Side-chain swaps in a minibinder against 2-deoxy-scyllo-inosamine dehydrogenase

The starting design was a 94-residue minibinder that rested three helices and a loop against its target, 2-deoxy-scyllo-inosamine dehydrogenase. All structures were computed models, and all binding outcomes were predicted from them rather than measured.

Target sequence: MKAVQVVGYGKPLRMAEVAAPEVTGPHDVIVRIGGAGVCRTDLHILEGQWAEKSGVTLPYTIGHENAGWVHAVGSAVTNVAEGDKVIVHPLITCGLCRPCRSGDDVHCEQSAFPGIDTAGGYAEYLRTSARSVVRIGDSLEPADVAALADAGLTAYHAAAKAARKLRPGDRCVVIGAGGLGHIGIQVLKAMTAAELIVVDRNPDAVQLALAIGADHGVVAGGQHVEEVLESTGGQGAETVIDFVGEGGATRDGVAMLRRAGDYHVVGYGENIDIPTIDIISTEINFIGNLVGSYNDLCELMVLAAQGRVRLHTTKYPLDRFQDALDDLADGRIRGRAILIP

Starting design: SFSQKILSELLELKKEMKEVLEKNGDSLSSSDKRELRSILSKNRRLILLFFSMSSIADNRSWGSGSSSDNALIYIYRQLKKVKREFERFVEKNR

Predicted starting complex, target first:
């Protein structure tokens, strides 16, 4: 099969002819790739001279945002069959540890990461597990949804956790209307009757957020905390989801939150610097979010099949992988770049 | 770069711990195997966090990017802690 491989220290990626993966275990699933998402994680691998020191056997195939069709299944696979359209959860998990048994398999103690420490999806075929494949609706095309496997999943996980507590008439602030925030807004709109208030520094991002279902848009220009408080009757929002986590967003987001409200941390960079007495007196909650579970991906794909969550994609043939990576590095991609074998 | 150094050290440490399990697994007690698997799990968690941070940084419309260094410093400090745990394990099992 054709595959894009890391072939050496400080060397460009190379298209190579390699052995196609085969079923070797009872739970194996071979996926014929219909789309592989390109992200900055793949650029960091390319820029890195880590392969020699890491002990990763070269050459190997990258890519962790994958969708396609079931090509072959092991003897114990019961959830999918040959010809099924699937999206691949970015983790291969053990299913036996407490996190897996609790449905929180992002915290699996025995996980593997295809495209990092096992072969990835910049290829015609991917070997994965029955535990990692999600059957998708017939209305979906693998190339259109592959990037939901990580970026979409991350936004869904936070938004869905928030949505389970939001009542009609509650207010939810979304800080950051970028690639994650735009997915988060669509998920919240599909799952709640909450009033969505979007805060971003970029006026164009705010306008796009309004177009996709945000009820109010606030440009972060120095008066945005006051504007959010006014729109919530002076009390603040029941929930804040912070997709930014830097540049003062955390301080501003806490100031937007009502007493006993939930602050969802997704973005990172700055500290949450709050006196413990202020946390006690307001009873606010800080909630961490990390990627998403297999079940989160299943739920996200239901929304995608209903047309409630959409990605913009730019498609490249697999043999044009370098153009996709160059365009990503130079900021020329609208939405997500997708490799098609 | 600092991000490349961190990822290289994470994967090197993962390899070392897996080699101990594979080469010495039959000579380790069940308690020692559980301890080593616990240390390995902490290392795998840092690898996942490293990749999640890259994905988040790509998709935000706010901030300067300078806060990425603070996140990498955090991962590096945790990696040093995991390294010390593994070194103590190796020393204890000589």
């Amino acid at each position: 099969m054709k595959a894009v491989q890391v072939v050496g220290y400080g060397k460009p990626l190379r298209m190579a002819e390699v052995a196609a993966p085969e079923v070797t275990g009872p739970h194996d699933v071979i996926v014929r790739i219909g789309g592989a998402g390109v992200c900055r994680t793949d650029l960091h691998i390319l820029e890195g001279q880590w392969a020699e020191k890491s002990g990763v056997t070269l050459p190997y195939t990258i890519g962790h945002e994958n969708a396609g069709w079931v090509h072959a299944v092991g003897s114990a696979v019961t959830n999918v069959a040959e010809g099924d359209k699937v999206i691949v959860h970015p983790l291969i998990t053990c299913g036996l540890c407490r996190p897996c048994r609790s449905g929180d398999d992002v915290h699996c103690e025995q996980s593997a990461f295809p495209g990092i420490d096992t072969a990835g999806g910049y290829a015609e075929y991917l070997r994965t597990s029955a535990r990692s494949v999600v059957r998708i609706g017939d209305s979906l095309e693998p190339a259109d949804v592959a990037a939901l496997a990580d970026a979409g999943l991350t936004a869904y996980h936070a938004a869905a956790k928030a949505a389970r507590k939001l009542r009609p008439g509650d207010r939810c602030v979304v800080i950051g209307a970028g690639g994650l925030g735009h997915i988060g807004i669509q998920v919240l709109k599909a799952m709640t009757a909450a009033e969505l208030i979007v805060v971003d520094r970029n006026p164009d991002a705010v306008q796009l957020a309004l177009a996709i279902g945000a009820d109010h848009g606030v440009v972060a220009g120095g008066q945005h905390v006051e504007e959010v408080l006014e729109s919530t009757g002076g009390q603040g929002a029941e929930t804040v989801i912070d997709f930014v986590g830097e540049g003062g967003a955390t301080r501003d987001g806490v100031a937007m939150l009502r007493r006993a409200g939930d602050y969802h941390v997704v973005g990172y960079g700055e500290n949450i610097d709050i006196p413990t007495i202020d946390i006690i007196s307001t009873e606010i909650n800080f909630i961490g979010n990390l990627v998403g579970s297999y079940n989160d991906l299943c739920e996200l794909m239901v929304l995608a099949a209903q047309g409630r969550v959409r990605l913009h994609t730019t498609k490249y043939p697999l043999d044009r992988f370098q153009d996709a990576l160059d365009d990503l590095a130079d900021g020329r991609i609208r939405g997500r770049a997708i490799l098609i074998p | 770069s600092f991000s490349q150094k961190i990822l290289s050290e994470l994967l090197e440490l993962k390899k070392e711990m897996k080699e101990v399990l594979e080469k010495n697994g039959d000579s380790l007690s069940s308690s020692d195997k559980r301890e080593l698997r616990s240390i390995l799990s902490k290392n795998r968690r840092l690898i996942l966090l490293f990749f999640s941070m890259s994905s988040i940084a790509d998709n935000r419309s706010w901030g300067s990017g300078s806060s990425s260094d603070n996140a990498l410093i955090y991962i590096y400090r945790q990696l040093k802690k995991v390294k010390r745990e593994f070194e103590r394990f190796v020393e204890k099992n000589r």

The binder's first helix lay against target Trp50 and Asp117, while its second ran from target Glu109, past Phe113, to the glycine-rich loop around Gly179. The following binder loop set Trp62 among target Ile175, Arg201 and Val244, and the third helix met target Glu246 and Tyr268.

1. The first round swapped binder lysine 15 to leucine, arginine 44 to lysine and leucine 49 to proline. Lys15 had touched target Gly55, Arg44 had hydrogen-bonded to target Glu109 and Gln110, and Leu49 had grazed target Leu290. Predicted affinity decreased sharply, and the starting design remained the running best. The variant could not be placed reliably. Proline may have disrupted the second helix, although its effect was not isolated.

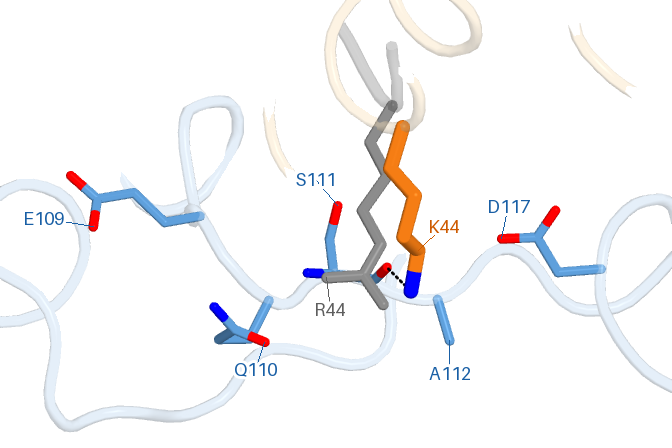
Arginine 44 to lysine near target Glu109 and Gln110, with the old side chain gray, the new one orange and target residues blue. In every panel, a dashed line is a polar contact in that particular model; only those that persist from model to model count as bonds in the text.

2. Binder phenylalanine 51 was changed to methionine and serine 68 to histidine. The ring had rested on target Thr41 and Ile116, while the serine had scarcely reached target Tyr268. The calculation favored the pair, and both were kept. Met51 lay against target His64 and Ile116, and His68 hydrogen-bonded to target Tyr268. Either a better fit by flexible methionine or the added bond could explain the gain.

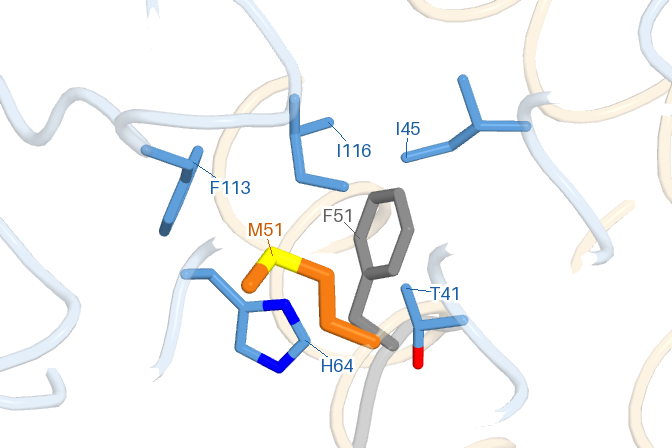
Phenylalanine 51 to methionine, with target Thr41, His64 and Ile116.

3. This round took binder leucine 7 to valine, asparagine 59 to valine and serine 61 to leucine. Leu7 had brushed target Ile45 and Ile116, Asn59 had made backbone hydrogen bonds with target Gly179 and Leu180, and Ser61 had bonded to target Asp200. The set was strongly disfavored by the calculation and dropped. None of the new residues held a steady contact, suggesting that greasy side chains suited the two polar sites poorly.

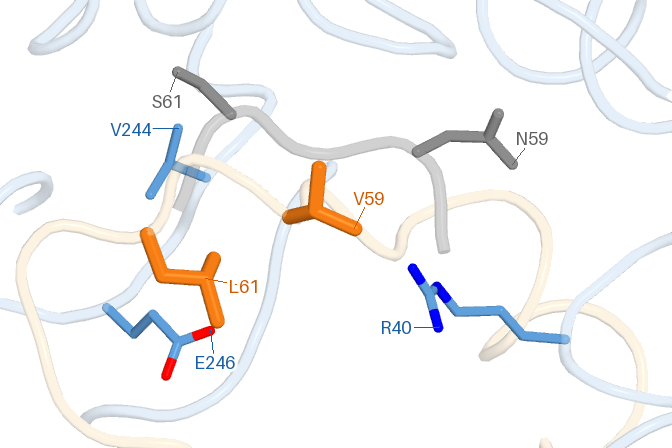
Asparagine 59 to valine and serine 61 to leucine near target Arg40, Val244 and Glu246, with the old binder overlaid on the new pose.

4. Next came binder arginine 44 to asparagine and arginine 60 to methionine. Arg44 had bonded to the target backbone at Glu109 and Ser111; Arg60 had done so at Val244 and Tyr268, besides forming a salt bridge with target Glu246. Predicted affinity increased, giving a new running best. Asn44 retained the Glu109 bond, and Met60 settled against target Val244, Glu246, Gly267 and Tyr268. Close packing may have mattered more there than charge.

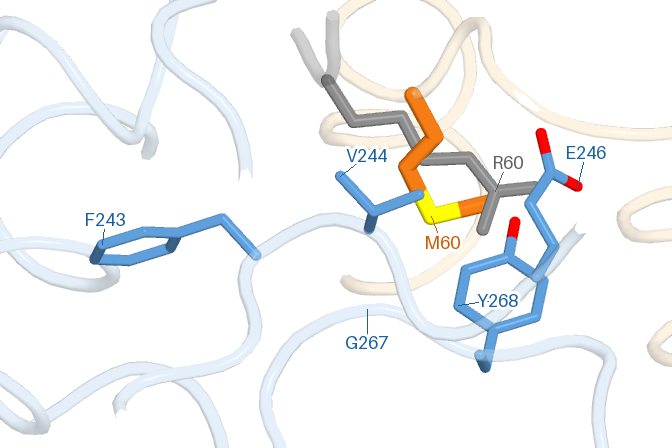
Arginine 60 to methionine, with target Val244, Glu246, Gly267 and Tyr268.

5. Binder methionine 51 was swapped to lysine and alanine 57 to methionine. Met51 had nestled among target His64, Pro90 and Ile116, and Ala57 had skimmed target Tyr268. The calculation disfavored the variant, which was set aside. Lys51 formed a salt bridge with target Asp150, and Met57 reached target Arg40. Burying the lysine's charge perhaps cost more than the bridge repaid.

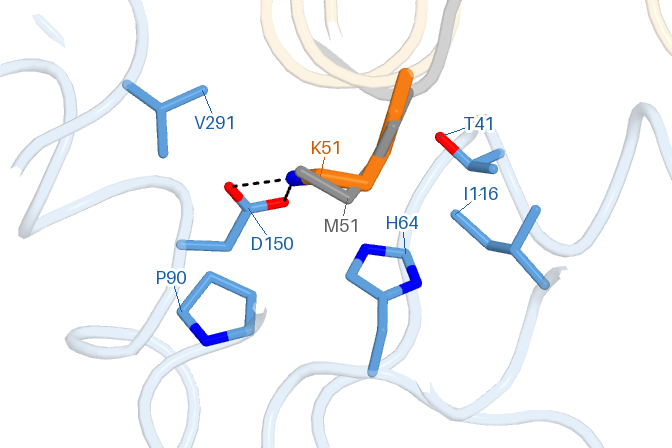
Methionine 51 to lysine, with target His64, Pro90, Ile116 and Asp150.

6. The swaps here were binder phenylalanine 2 to leucine and glycine 63 to serine. Phe2 had lacked a stable contact, whereas the Gly63 backbone had hydrogen-bonded to target Glu246. Predicted affinity decreased, so neither was kept. Neither replacement engaged the target steadily, and losing the Glu246 bond may have loosened the binder loop.

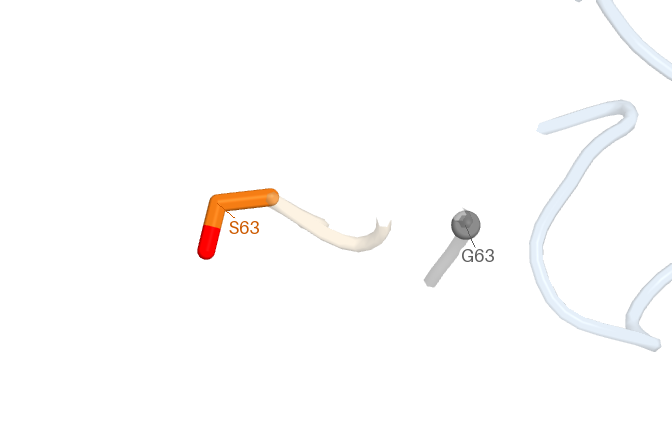
Glycine 63 to serine, with the old binder overlaid on the new pose and no target residue near enough to draw.

7. Binder asparagine 59 went to serine and glycine 63 to asparagine. They had hydrogen-bonded to target Gly179 and Glu246, respectively. Predicted affinity was essentially unchanged, and the running best stood. Ser59 still touched target Gly179 and Leu180 but lacked the bond, while Asn63 preserved its backbone bond and also leaned on Glu246. Loss and gain may have cancelled.

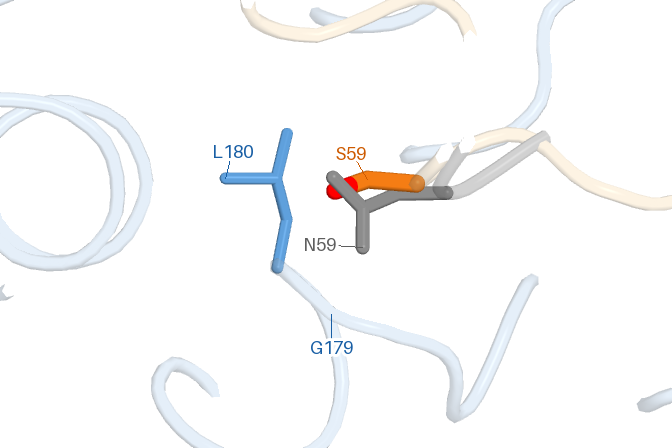
Asparagine 59 to serine, with target Gly179 and Leu180.

8. This round changed binder arginine 37 to isoleucine and serine 54 to glycine. Arg37 had only grazed target Gln110, and Ser54 had sat against target Thr41 and His44. The pair was favored by the calculation and carried forward. Ile37 made fuller contact with Gln110, while Gly54 touched the target only lightly. Removing the serine side chain possibly let the helix settle, since binder Phe50 now met target His44 and binder Ile56 met target Val266.

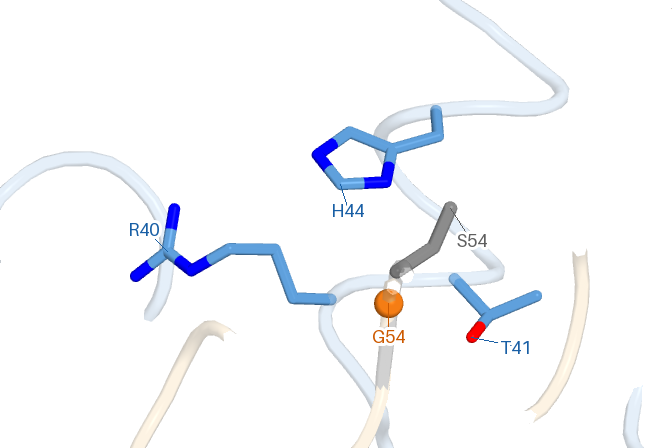
Serine 54 to glycine, with target Arg40, Thr41 and His44.

9. Binder isoleucine 47 was swapped to methionine, alanine 57 to glutamate and asparagine 59 to aspartate. Ile47 had touched target Phe113, Ala57 had brushed target Arg40 and Tyr268, and Asn59 had bonded to the target backbone at Gly179 and Leu180. Predicted affinity increased, and all three entered the running best. Met47 added contact with target Asp117, while Glu57 lay against target Arg40 and hydrogen-bonded to target His44. Asp59 bonded along the target backbone from Gly178 to Gly181. Such glycine-rich loops often cradle anions with their amide groups, so a carboxylate plausibly suited this one, though the credit could not be divided.

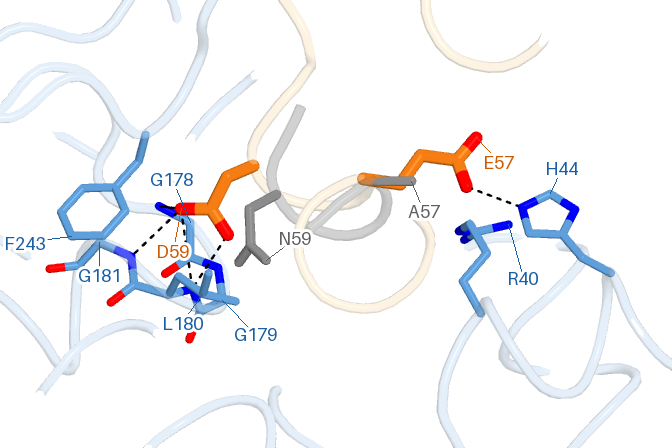
Asparagine 59 to aspartate and alanine 57 to glutamate, with target Arg40, His44 and Gly178 to Gly181.

10. Binder leucine 7 went to valine and asparagine 44 to leucine. Leu7 had by then rested on target Ile45 and Trp50, and Asn44 had bonded to the backbone of target Glu109. The calculation disfavored these swaps, and they were discarded. Val7 had no steady contact, while Leu44 touched target Glu109, Gln110 and Ser111 without hydrogen bonding. Valine's shorter reach or the missing bond may have been responsible.

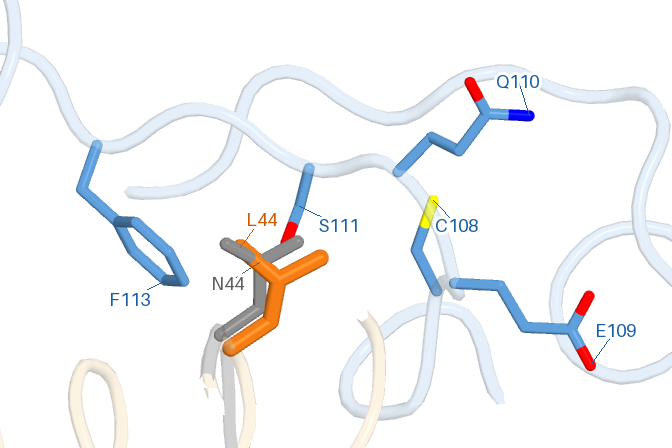
Asparagine 44 to leucine, with target Glu109, Gln110 and Ser111.

11. The next swaps were binder leucine 48 to glutamate and phenylalanine 50 to tyrosine. Leu48 had sat among target Leu91, Val106, Phe113, Leu290 and Val291, and Phe50 against target Thr41 and Ile45. Predicted affinity decreased, leaving the running best in place. Glu48 lost Leu91 and Val291, while Tyr50 traded Ile45 for a bond to the backbone of target His44. A charge in so hydrophobic a patch was the likelier cause.

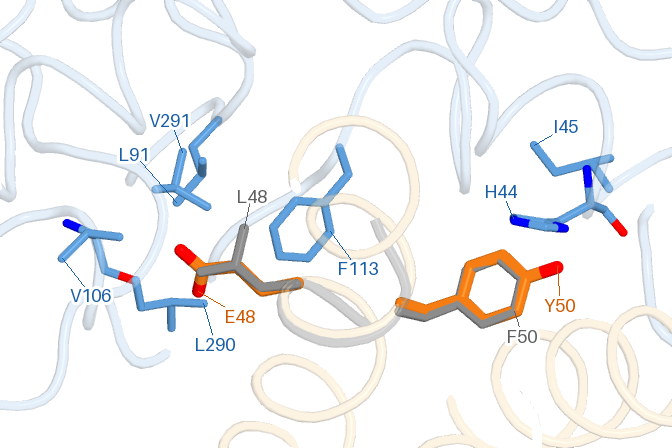
Leucine 48 to glutamate and phenylalanine 50 to tyrosine, with target His44, Leu91, Phe113 and Leu290.

12. Binder glutamate 12 was changed to glutamine and lysine 14 to leucine. Glu12 had held no lasting contact; Lys14 had formed a salt bridge with target Asp117 and bonded to the backbone of target Ser111. A large decrease in predicted affinity ruled the pair out. Gln12 touched target Gly55, and Leu14 stayed against Asp117 without either polar link, which probably explained much of the drop.

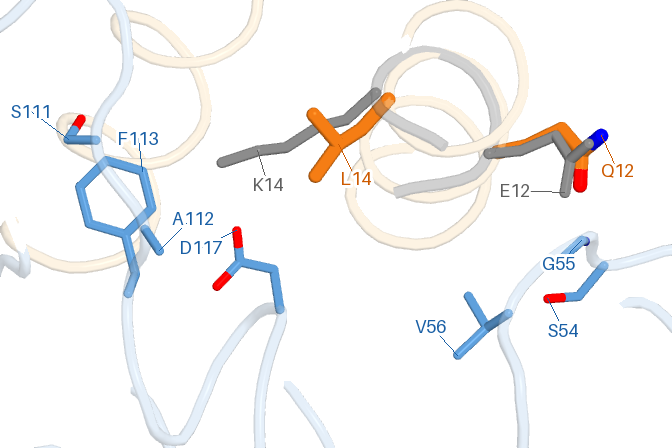
Lysine 14 to leucine and glutamate 12 to glutamine, with target Gly55, Ser111 and Asp117.

13. This round took binder tryptophan 62 to leucine and glycine 63 to lysine. Trp62 had filled a pocket that included target Ile175, Asp200, Arg201, Ala220, Val244 and Ala249, and Gly63 had bonded to target Glu246. The variant was disfavored by the calculation and not retained. Leu62 reached only target Glu246 and Gly247, and Lys63 found no steady partner. The vacated pocket and lost backbone bond may both have contributed.

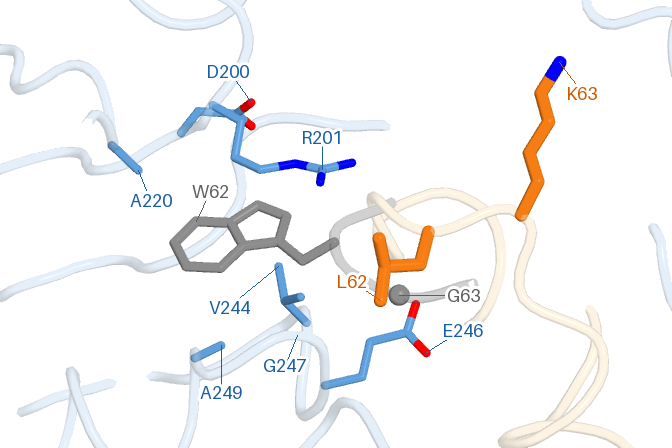
Tryptophan 62 to leucine and glycine 63 to lysine, with target Arg201, Val244, Glu246 and Gly247.

14. Binder serine 1 was swapped to asparagine and tryptophan 62 to glutamine. Ser1 had bonded to the backbone of target Glu47, and Trp62 had occupied the pocket just described. Predicted affinity decreased, and neither swap was adopted. Asn1 preserved the Glu47 bond, but Gln62 contacted only target Glu246, to which binder Gly63 lost its bond. Glutamine apparently could not replace the broad indole ring.

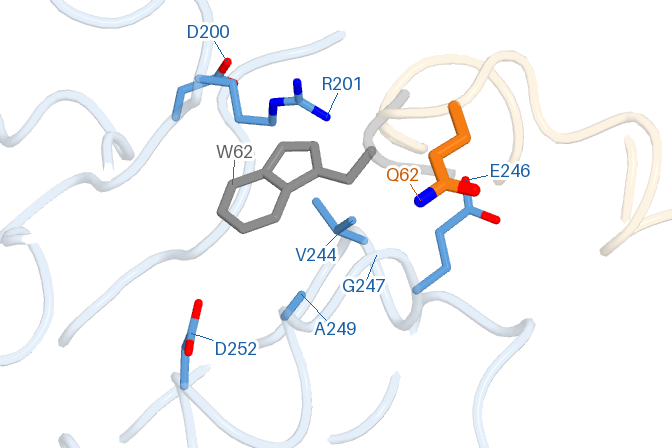
Tryptophan 62 to glutamine, with target Asp200, Arg201, Val244 and Glu246.

The overall best was the design from round 9, with a confidently modeled interface and a predicted affinity far above that of the start. Its accumulated swaps gave it Ile37, Asn44, Met47, Met51, Gly54, Glu57, Asp59, Met60 and His68.

Final design: SFSQKILSELLELKKEMKEVLEKNGDSLSSSDKRELISILSKNNRLMLLFMSMGSIEDDMSWGSGSSHDNALIYIYRQLKKVKREFERFVEKNR

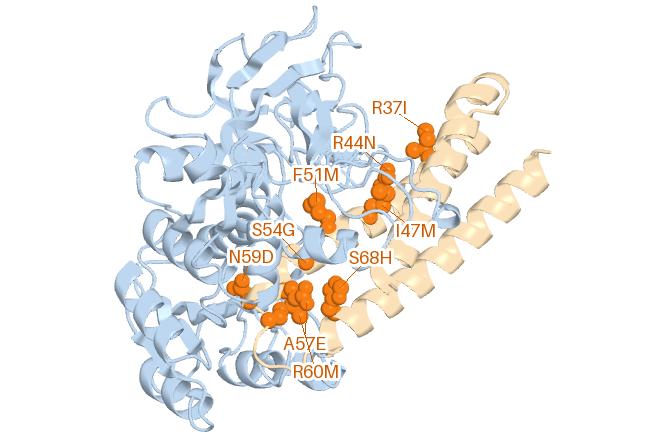
The final complex, with the target pale blue, the binder pale orange and side chains that differ from the start as orange spheres.

Because swaps always came in groups, preferences at single positions remained inferences. The predictions favored keeping three original binder anchors: a positive Lys14 beside target Asp117, a hydrophobic Leu48 in the patch around target Phe113, and a large aromatic Trp62 in the pocket by target Val244. They also favored designs with a carboxylate at binder position 59 facing the target's glycine-rich loop, glutamate at 57 near target Arg40 and His44, flexible nonpolar methionines at 51 and 60, a compact hydrogen-bonding residue at 44 and glycine at 54. They disfavored designs that buried charge at 48 or 51, put nonpolar residues at 14, 44, 59 or 61, shrank residue 7 or 62, lost the backbone bond from 63 to target Glu246, or placed proline within the second helix.